# Editing a minibinder against a bacterial ESAT-6-like protein

The target, an ESAT-6-like protein: MSEVIKLNYPAMQEMAQQCKAASQRLQETARLAQQIANEMQNGALIGDAGDAFAHALTGALLPAVQKLSQKFEEVTKDIQGAISDMQAQDKGAASKFN

The starting binder, 85 residues long: MDDFKRLAKKFFRLFDKSDKRNPRNSPARKRIIRRLMDIFGVIMSAIKMLKKAVKFFKKLSKRDKDSKFVRELRRRIRRRIKEAI

Modelled complex:
């Protein structure tokens, strides 16, 4: 029974690592969106289209991507905190039965 | 997810307008469409990852005698998803 609980820690740690990696990919994606917005401001599309694209990228897409990235950071910390709390509880229980 | 689908639709409409008014935008449109599709691909992959995390901790909370911690964690993850999407 306690062996099943201990086997779950590596899987929880792997999930936290995947969430951290997703946050990092989203931050790189936000940088790409900003680069496209800069290109639009520099006239990559002729006419008003470039300005409209830049405003949609910086005003809507970029904040949404950054928010999603921040939520992955929070989930990573939530998982790591839960693992730490569970390990602390296991140590307390083990010392009581020694 | 509905918010990101609406954003994608908005960009497709802007692409249509840019082509009709300025046909010389066609090569730049191809580059920009490809990069935007890559961006939305990453976003969709990330959303799938969040759903995978919820499923994982839902399954874990059924088996674990420390289920209080796992159930609280699952609640927090669901809240983070709701706030992000």
């Amino acid at each position: 029974m306690s062996e099943v609980i201990k086997l779950n820690y590596p899987a929880m740690q792997e999930m936290a690592q995947q969430c951290k990696a997703a946050s990092q990919r989203l931050q790189e994606t936000a940088r790409l969106a900003q680069q496209i917005a800069n290109e639009m401001q520099n006239g990559a599309l002729i006419g008003d289209a470039g300005d409209a694209f830049a405003h949609a990228l910086t005003g809507a897409l970029l904040p949404a991507v950054q928010k999603l990235s921040q939520k992955f950071e929070e989930v990573t910390k939530d998982i790591q905190g839960a693992i730490s709390d569970m390990q602390a509880q296991d140590k307390g229980a083990a010392s009581k039965f020694n | 997810m509905d918010d990101f689908k609406r954003l994608a639709k908005k960009f497709f409409r802007l692409f249509d307008k840019s082509d009709k008014r300025n046909p010389r935008n066609s090569p730049a449109r191809k580059r920009i469409i490809r990069r935007l599709m890559d961006i939305f691909g990453v976003i969709m992959s990330a959303i799938k990852m969040l759903k995978k995390a919820v499923k994982f901790f839902k399954k874990l909370s059924k088996r674990d005698k420390d289920s209080k911690f796992v159930r609280e964690l699952r609640r927090r993850i669901r809240r983070r998803i709701k706030e992000a999407i």

The site is a long, mostly helical surface whose hydrophobic residues, including target M15, F53, L61 and F72, are bordered by charged ones. The binder meets it with three helices. Every structure and outcome here comes from computation, and none from a laboratory measurement.

Each variant is compared with the working design, the best so far, which begins as the starting sequence. Residues belong to the binder unless marked as the target's.

## V42I, F56M and E83S

Q: V42 touches target R25, F56 rests against target A11, M12 and M15, and E83 forms a salt bridge with target K71. What do V42I, F56M and E83S do?

A: They are predicted to weaken binding greatly. I42 and M56 keep the same neighbors, but S83 offers target K71 only a hydrogen bond. Losing the charge pair may matter, as may losing the aromatic ring.

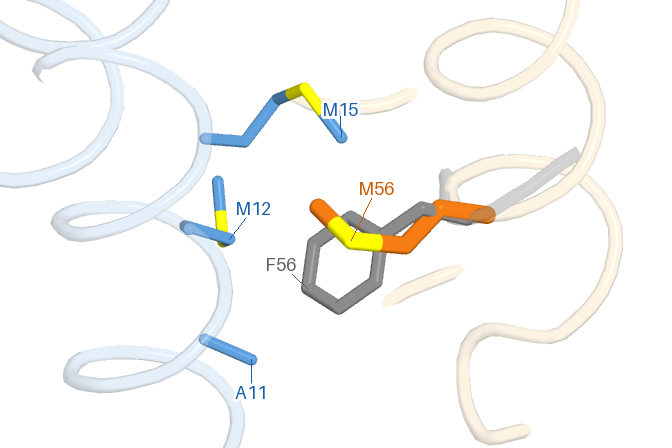
F56M beside target A11, M12 and M15, with the old side chain gray, the new one orange and target residues blue. In every panel, a dashed line is a polar contact in that particular model; some don't hold up in repeat predictions, and the text doesn't count them.

## N22V, A46S and F57V

Q: N22 hydrogen-bonds to the backbone of target I46, A46 meets target L26 and F72, and F57 covers target M12, M15 and I79. How do N22V, A46S and F57V fare?

A: The modelled interaction gets weaker. V22 loses the hydrogen bond, V57 makes no lasting contact, and S46 puts a hydroxyl among nonpolar neighbors. Any of these could contribute.

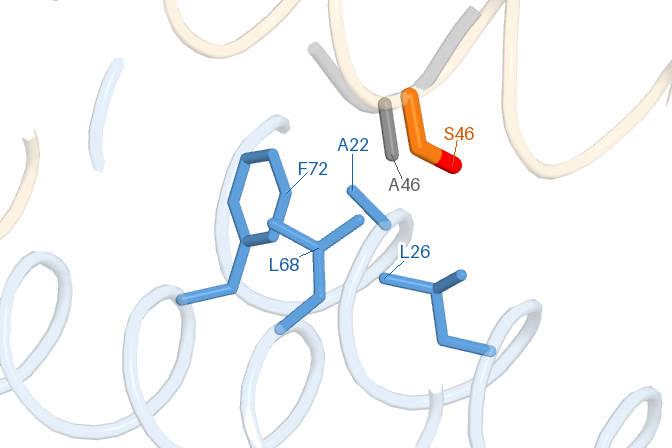
A46S among target A22, L26, L68 and F72.

## R35D, A46E and R80L

Q: R35 pairs with target E39, R80 pairs with target E74 and D78, and A46 faces target L26 and F72. What follows from R35D, A46E and R80L?

A: The combination is predicted to be damaging. E46 gains a salt bridge to target R25, but both arginines' bridges disappear, which probably outweighs it.

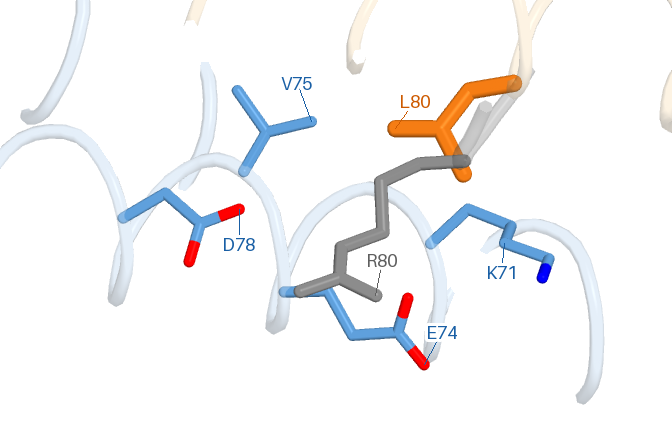
R80L with target K71, E74, V75 and D78.

## F15A, K52R and F56E

Q: F15 touches target F53, K52 grazes target M15 and Q18, and F56 covers target A11, M12 and M15. What about F15A, K52R and F56E?

A: Predicted binding weakens. A15 still reaches target F53, but R52 has no stable partner and E56 keeps only target M15. A carboxylate likely suits this methionine-rich patch less well than a ring does.

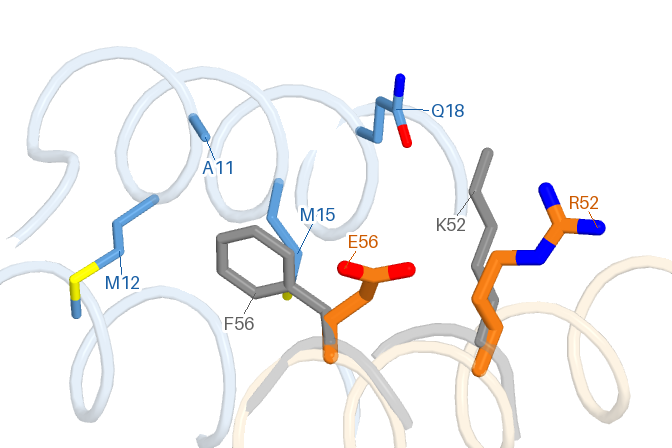
F56E and K52R near target A11, M12, M15 and Q18.

## F11Y, V42A and I47V

Q: In the first helix, F11 nestles among target F53, A56, L57 and L61. In the second, V42 meets target R25 and I47 skims target L68. What happens with F11Y, V42A and I47V?

A: The modelled interaction gets much weaker. Y11 hydrogen-bonds to the backbone of target A56 but leaves target L57, while binder L7 and L14 also lose contacts. Accommodating the hydroxyl may shift the first helix, although the two smaller side chains could share the blame.

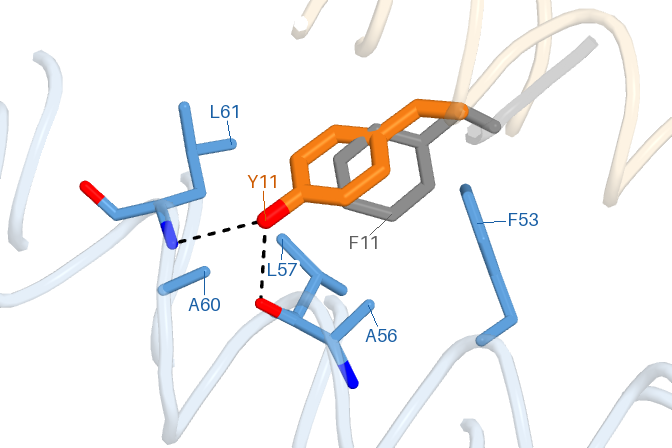
F11Y among target F53, A56, L57, A60 and L61.

## L14F, N25G and D66K

Q: L14 touches target A52 and F53, N25 holds the target's loop at L45 and I46, and D66 has no regular partner. How do L14F, N25G and D66K compare?

A: Together they are predicted to weaken binding. F14 reaches target L45, A49 and F53, while neither G25 nor K66 engages the target. Losing N25's hydrogen bond to the loop backbone is a plausible cause.

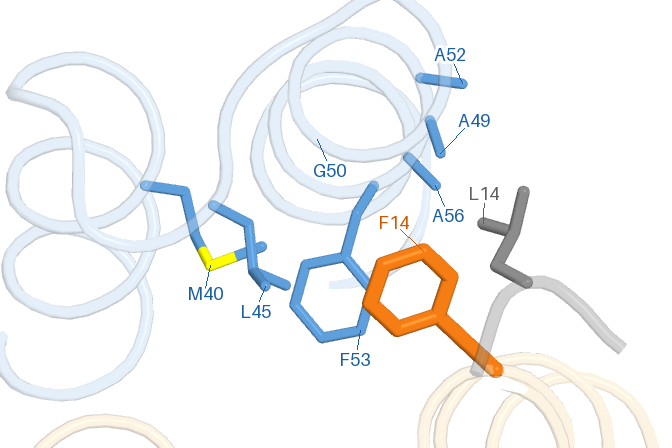
L14F near target M40, L45, A49, A52 and F53.

## N25W, A46M and E83W

Q: N25 bonds to the backbone of target I46, A46 sits against target L26 and F72, and E83 pairs with target K71. What do the bulkier N25W, A46M and E83W bring?

A: They are predicted to be very damaging. All three find neighbors, with W83 lying along target K67, L68 and K71, but the hydrogen bond and salt bridge vanish. Added bulk seems a poor substitute for those polar links.

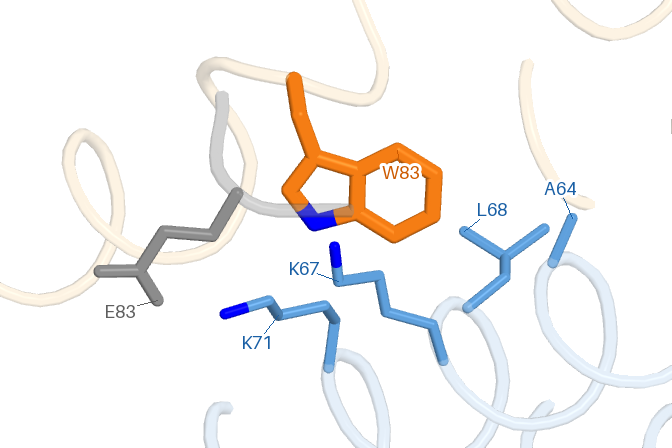
E83W beside target A64, K67, L68 and K71, with the old binder laid onto the new pose.

## M49L, F57N and E83I

Q: M49 contacts target M15, Q18 and F72, F57 contacts target M12, M15 and I79, and E83 bridges to target K71. Where do M49L, F57N and E83I lead?

A: Predicted binding falls sharply. L49 settles against target Q18, C19 and F72, but N57 disengages and I83 cannot form a salt bridge. Those two losses are the likelier causes.

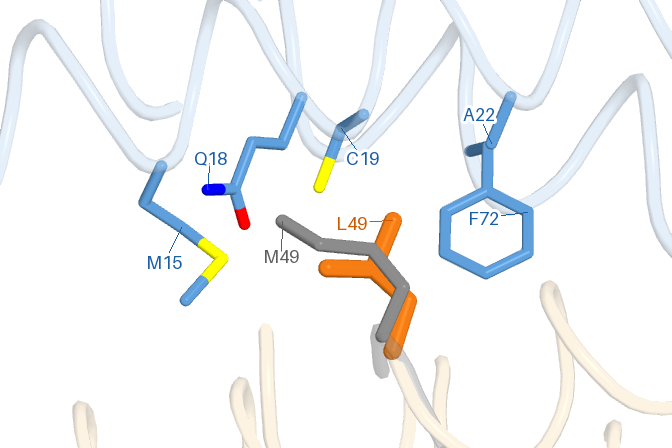
M49L with target M15, Q18, C19, A22 and F72.

## L14F, A46E and M49L

Q: L14 lies against target A52 and F53, while A46 and M49 both touch target F72. What happens when L14F, A46E and M49L are combined?

A: This variant is predicted to strengthen binding and becomes the working design. F14 spans target M40, A49 and F53, E46 bridges to target R25, and L49 retains target Q18 and F72. Binder S18, R21 and N25 also gain polar links to target D48. The new charge pairs may explain the gain. Each edit appeared earlier in a losing variant, so its companions there may have been responsible.

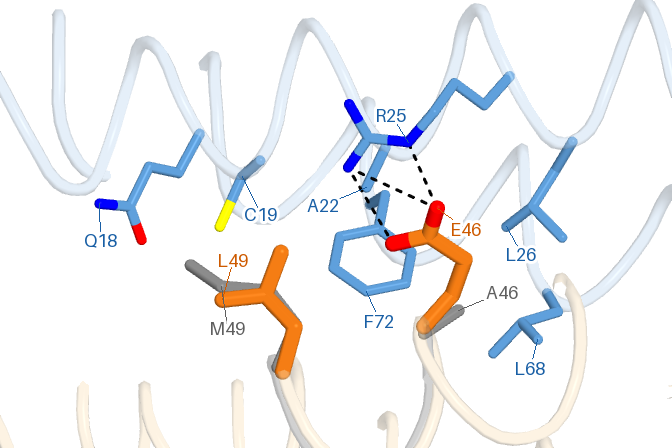
M49L and A46E near target Q18, A22, R25, L26 and F72.

## D64F, E83D and A84V

Q: In the binder's loop regions, D64 lacks a consistent contact, E83 pairs with target K71, and A84 touches target L68. What do D64F, E83D and A84V change?

A: The modelled interaction gets stronger, and all three edits join the working design. F64 reaches target V4 and I5, D83 bridges to target K67 and K71, and V84 meets target K71. Extending the hydrophobic interface while keeping an acid near the lysines probably helps.

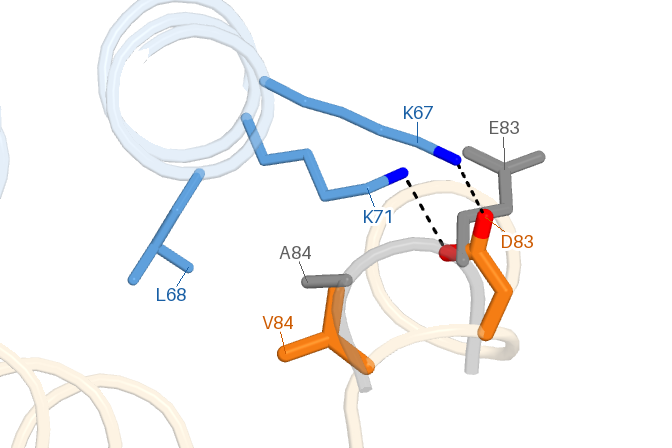
E83D and A84V beside target K67, L68 and K71.

## R35E, I77S and D83R

Q: R35 pairs with target E39, I77 touches target V75, and D83 pairs with target K67 and K71. How do R35E, I77S and D83R fare?

A: They are predicted to be damaging. E35 now sits near the like charge of target E39, and neither S77 nor R83 holds a contact. Both charge reversals plausibly replace attraction with repulsion.

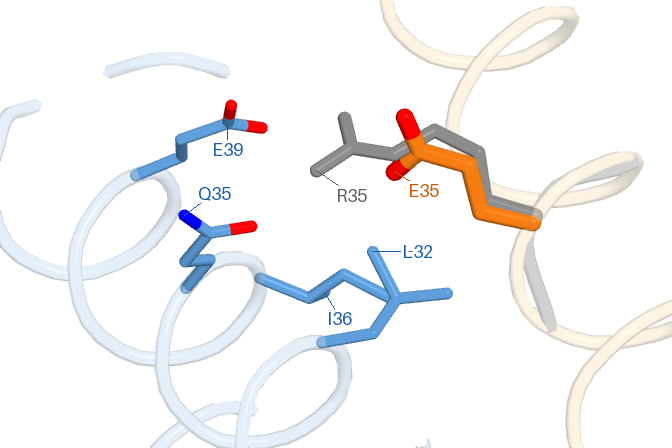
R35E with target L32, Q35, I36 and E39.

## F4L, L7F and L49I

Q: F4 covers target L61, A64, V65 and L68, binder L7 meets target A60 and L61, and L49 meets target Q18 and F72. What comes of F4L, L7F and L49I?

A: Modelled binding becomes far weaker. F7 keeps its neighbors, but L4 only brushes the target and I49 loses target Q18. All three remain hydrophobic, which suggests that size and shape matter too.

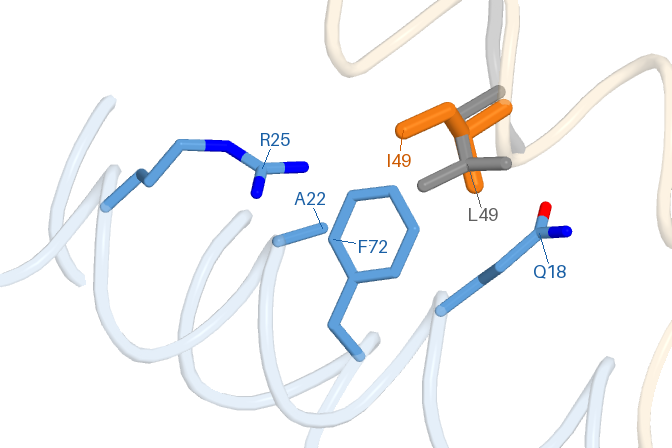
L49I near target Q18, A22, R25 and F72.

## N22L, I39L and I77L

Q: N22 hydrogen-bonds to target D48, I39 rests on target T29, L32 and A33, and I77 touches target V75. What is the effect of N22L, I39L and I77L?

A: A large loss of binding is predicted. L39 and L77 keep their partners, but the hydrogen bonds from binder positions 22 and 18 to target D48 disappear. Disruption of that polar network is the most visible explanation.

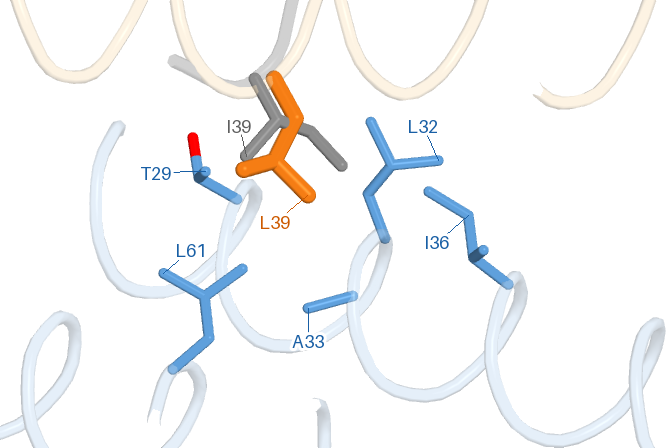
I39L among target T29, L32, A33, I36 and L61.

## I39A, S67N and V70L

Q: I39 contacts target T29, L32 and A33, while V70 touches target I5 and S67 just grazes it. What about I39A, S67N and V70L?

A: The set is predicted to be advantageous and enters the working design. L70 reaches target M12 and M86, while A39 and N67 make only glancing contact. Elsewhere, I43 gains target T29 and R76 bridges to target D78. Leucine's longer reach may help, but the contacts do not show whether the smaller A39 does.

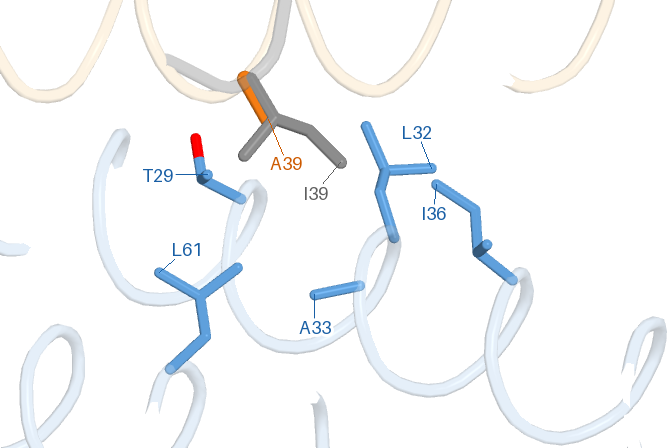
I39A among target T29, L32, A33, I36 and L61.

## P23M, A53V and R74F

Q: P23 and R74 have no persistent target partners, and A53 touches target M15. What do P23M, A53V and R74F do?

A: The modelled interaction weakens. M23 finds target I46, F74 finds target M12 and M86, and V53 keeps target M15. However, S18, R21 and N22 lose their links to target D48, perhaps because the rigid proline helped position them.

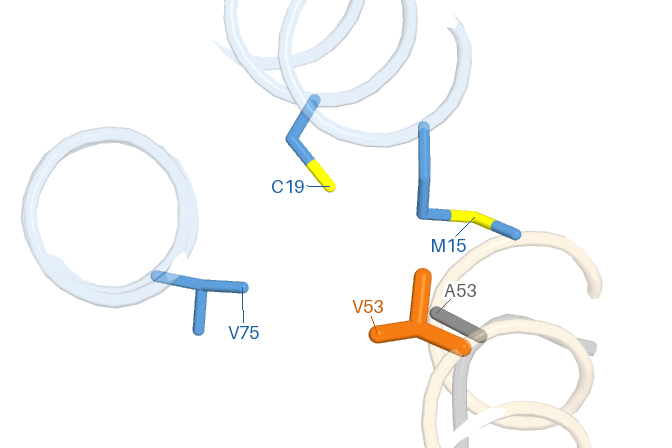
A53V beside target M15, C19 and V75.

## R35D, I43V and L73I

Q: R35 bridges to target E39, I43 meets target T29 and V65, and L73 lies against target D78, I79 and A82. How do R35D, I43V and L73I compare?

A: They are predicted to weaken binding. I73 retains its neighbors, so the likelier costs are the salt bridge that D35 cannot make and the looser fit of the shorter V43.

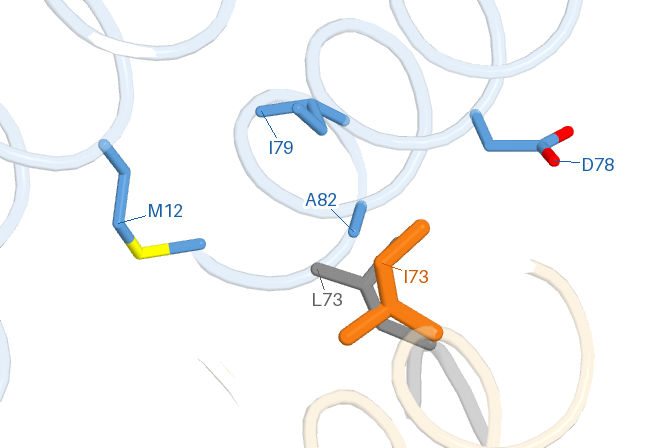
L73I with target M12, D78, I79 and A82.

## L7R, R31V and L60F

Q: Binder L7 touches target A60 and L61, R31 has no regular contact, and L60 meets target M12. What follows from L7R, R31V and L60F?

A: This variant is predicted to be damaging. F60 adds target L7 and V31 stays unengaged, but R7 loses its hold, and binder F4, F14 and S18 each shed a contact. A charge facing this hydrophobic patch probably unsettles the first helix.

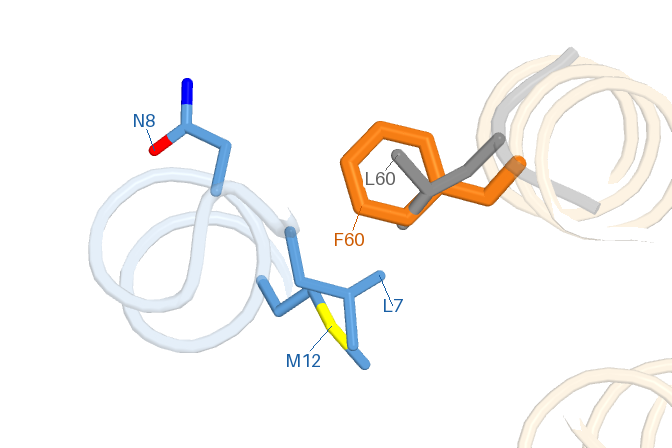
L60F near target L7, N8 and M12.

## The resulting design

The best design carries L14F, I39A, A46E, M49L, D64F, S67N, V70L, E83D and A84V. It is predicted to bind far better than the start, and its interface is modelled with confidence.

Its sequence: MDDFKRLAKKFFRFFDKSDKRNPRNSPARKRIIRRLMDAFGVIMSEIKLLKKAVKFFKKLSKRFKDNKFLRELRRRIRRRIKDVI

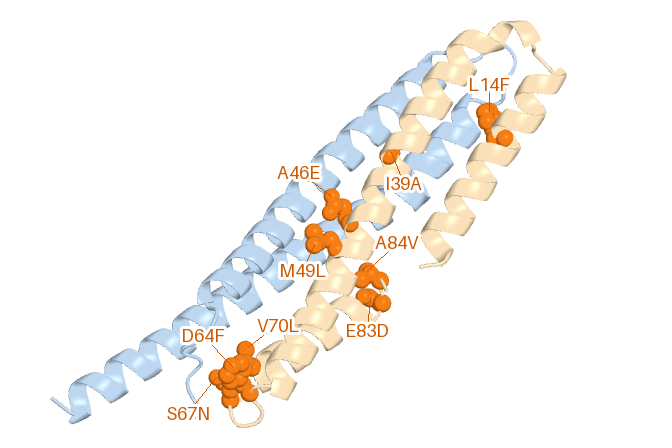
The final complex, with the target pale blue, the binder pale orange and side chains that differ from the start as orange spheres.

## What this target wants from a binder

Because the edits came in groups, preferences at single positions are inferences.

The predictions favor a long hydrophobic face. F4, L7, F11, F14 and F15 cover the region around target F53 and L61, and L49 and L50 meet target F72. F56, F57 and L70 engage the target's methionines, and F64 extends the face to target I5 and L7.

Along its edges, they favor complementary charges: arginine at 35 for target E39, arginines at 76 and 80 for the acidic patch around target D78, glutamate at 46 for target R25, and an acid at 83 near target K67 and K71. The target's loop at I46 and D48 suits the polar side chains of S18, R21, N22 and N25.

They disfavor removing or reversing those charges, replacing the loop-binding asparagines with nonpolar residues, shrinking the aromatic anchors, and putting polar groups at positions 7, 11, 56 or 57. More bulk is no guarantee of stronger predicted binding: the best design has only alanine at 39, and variants that traded the polar links to the target's loop for hydrophobic contact fare worse.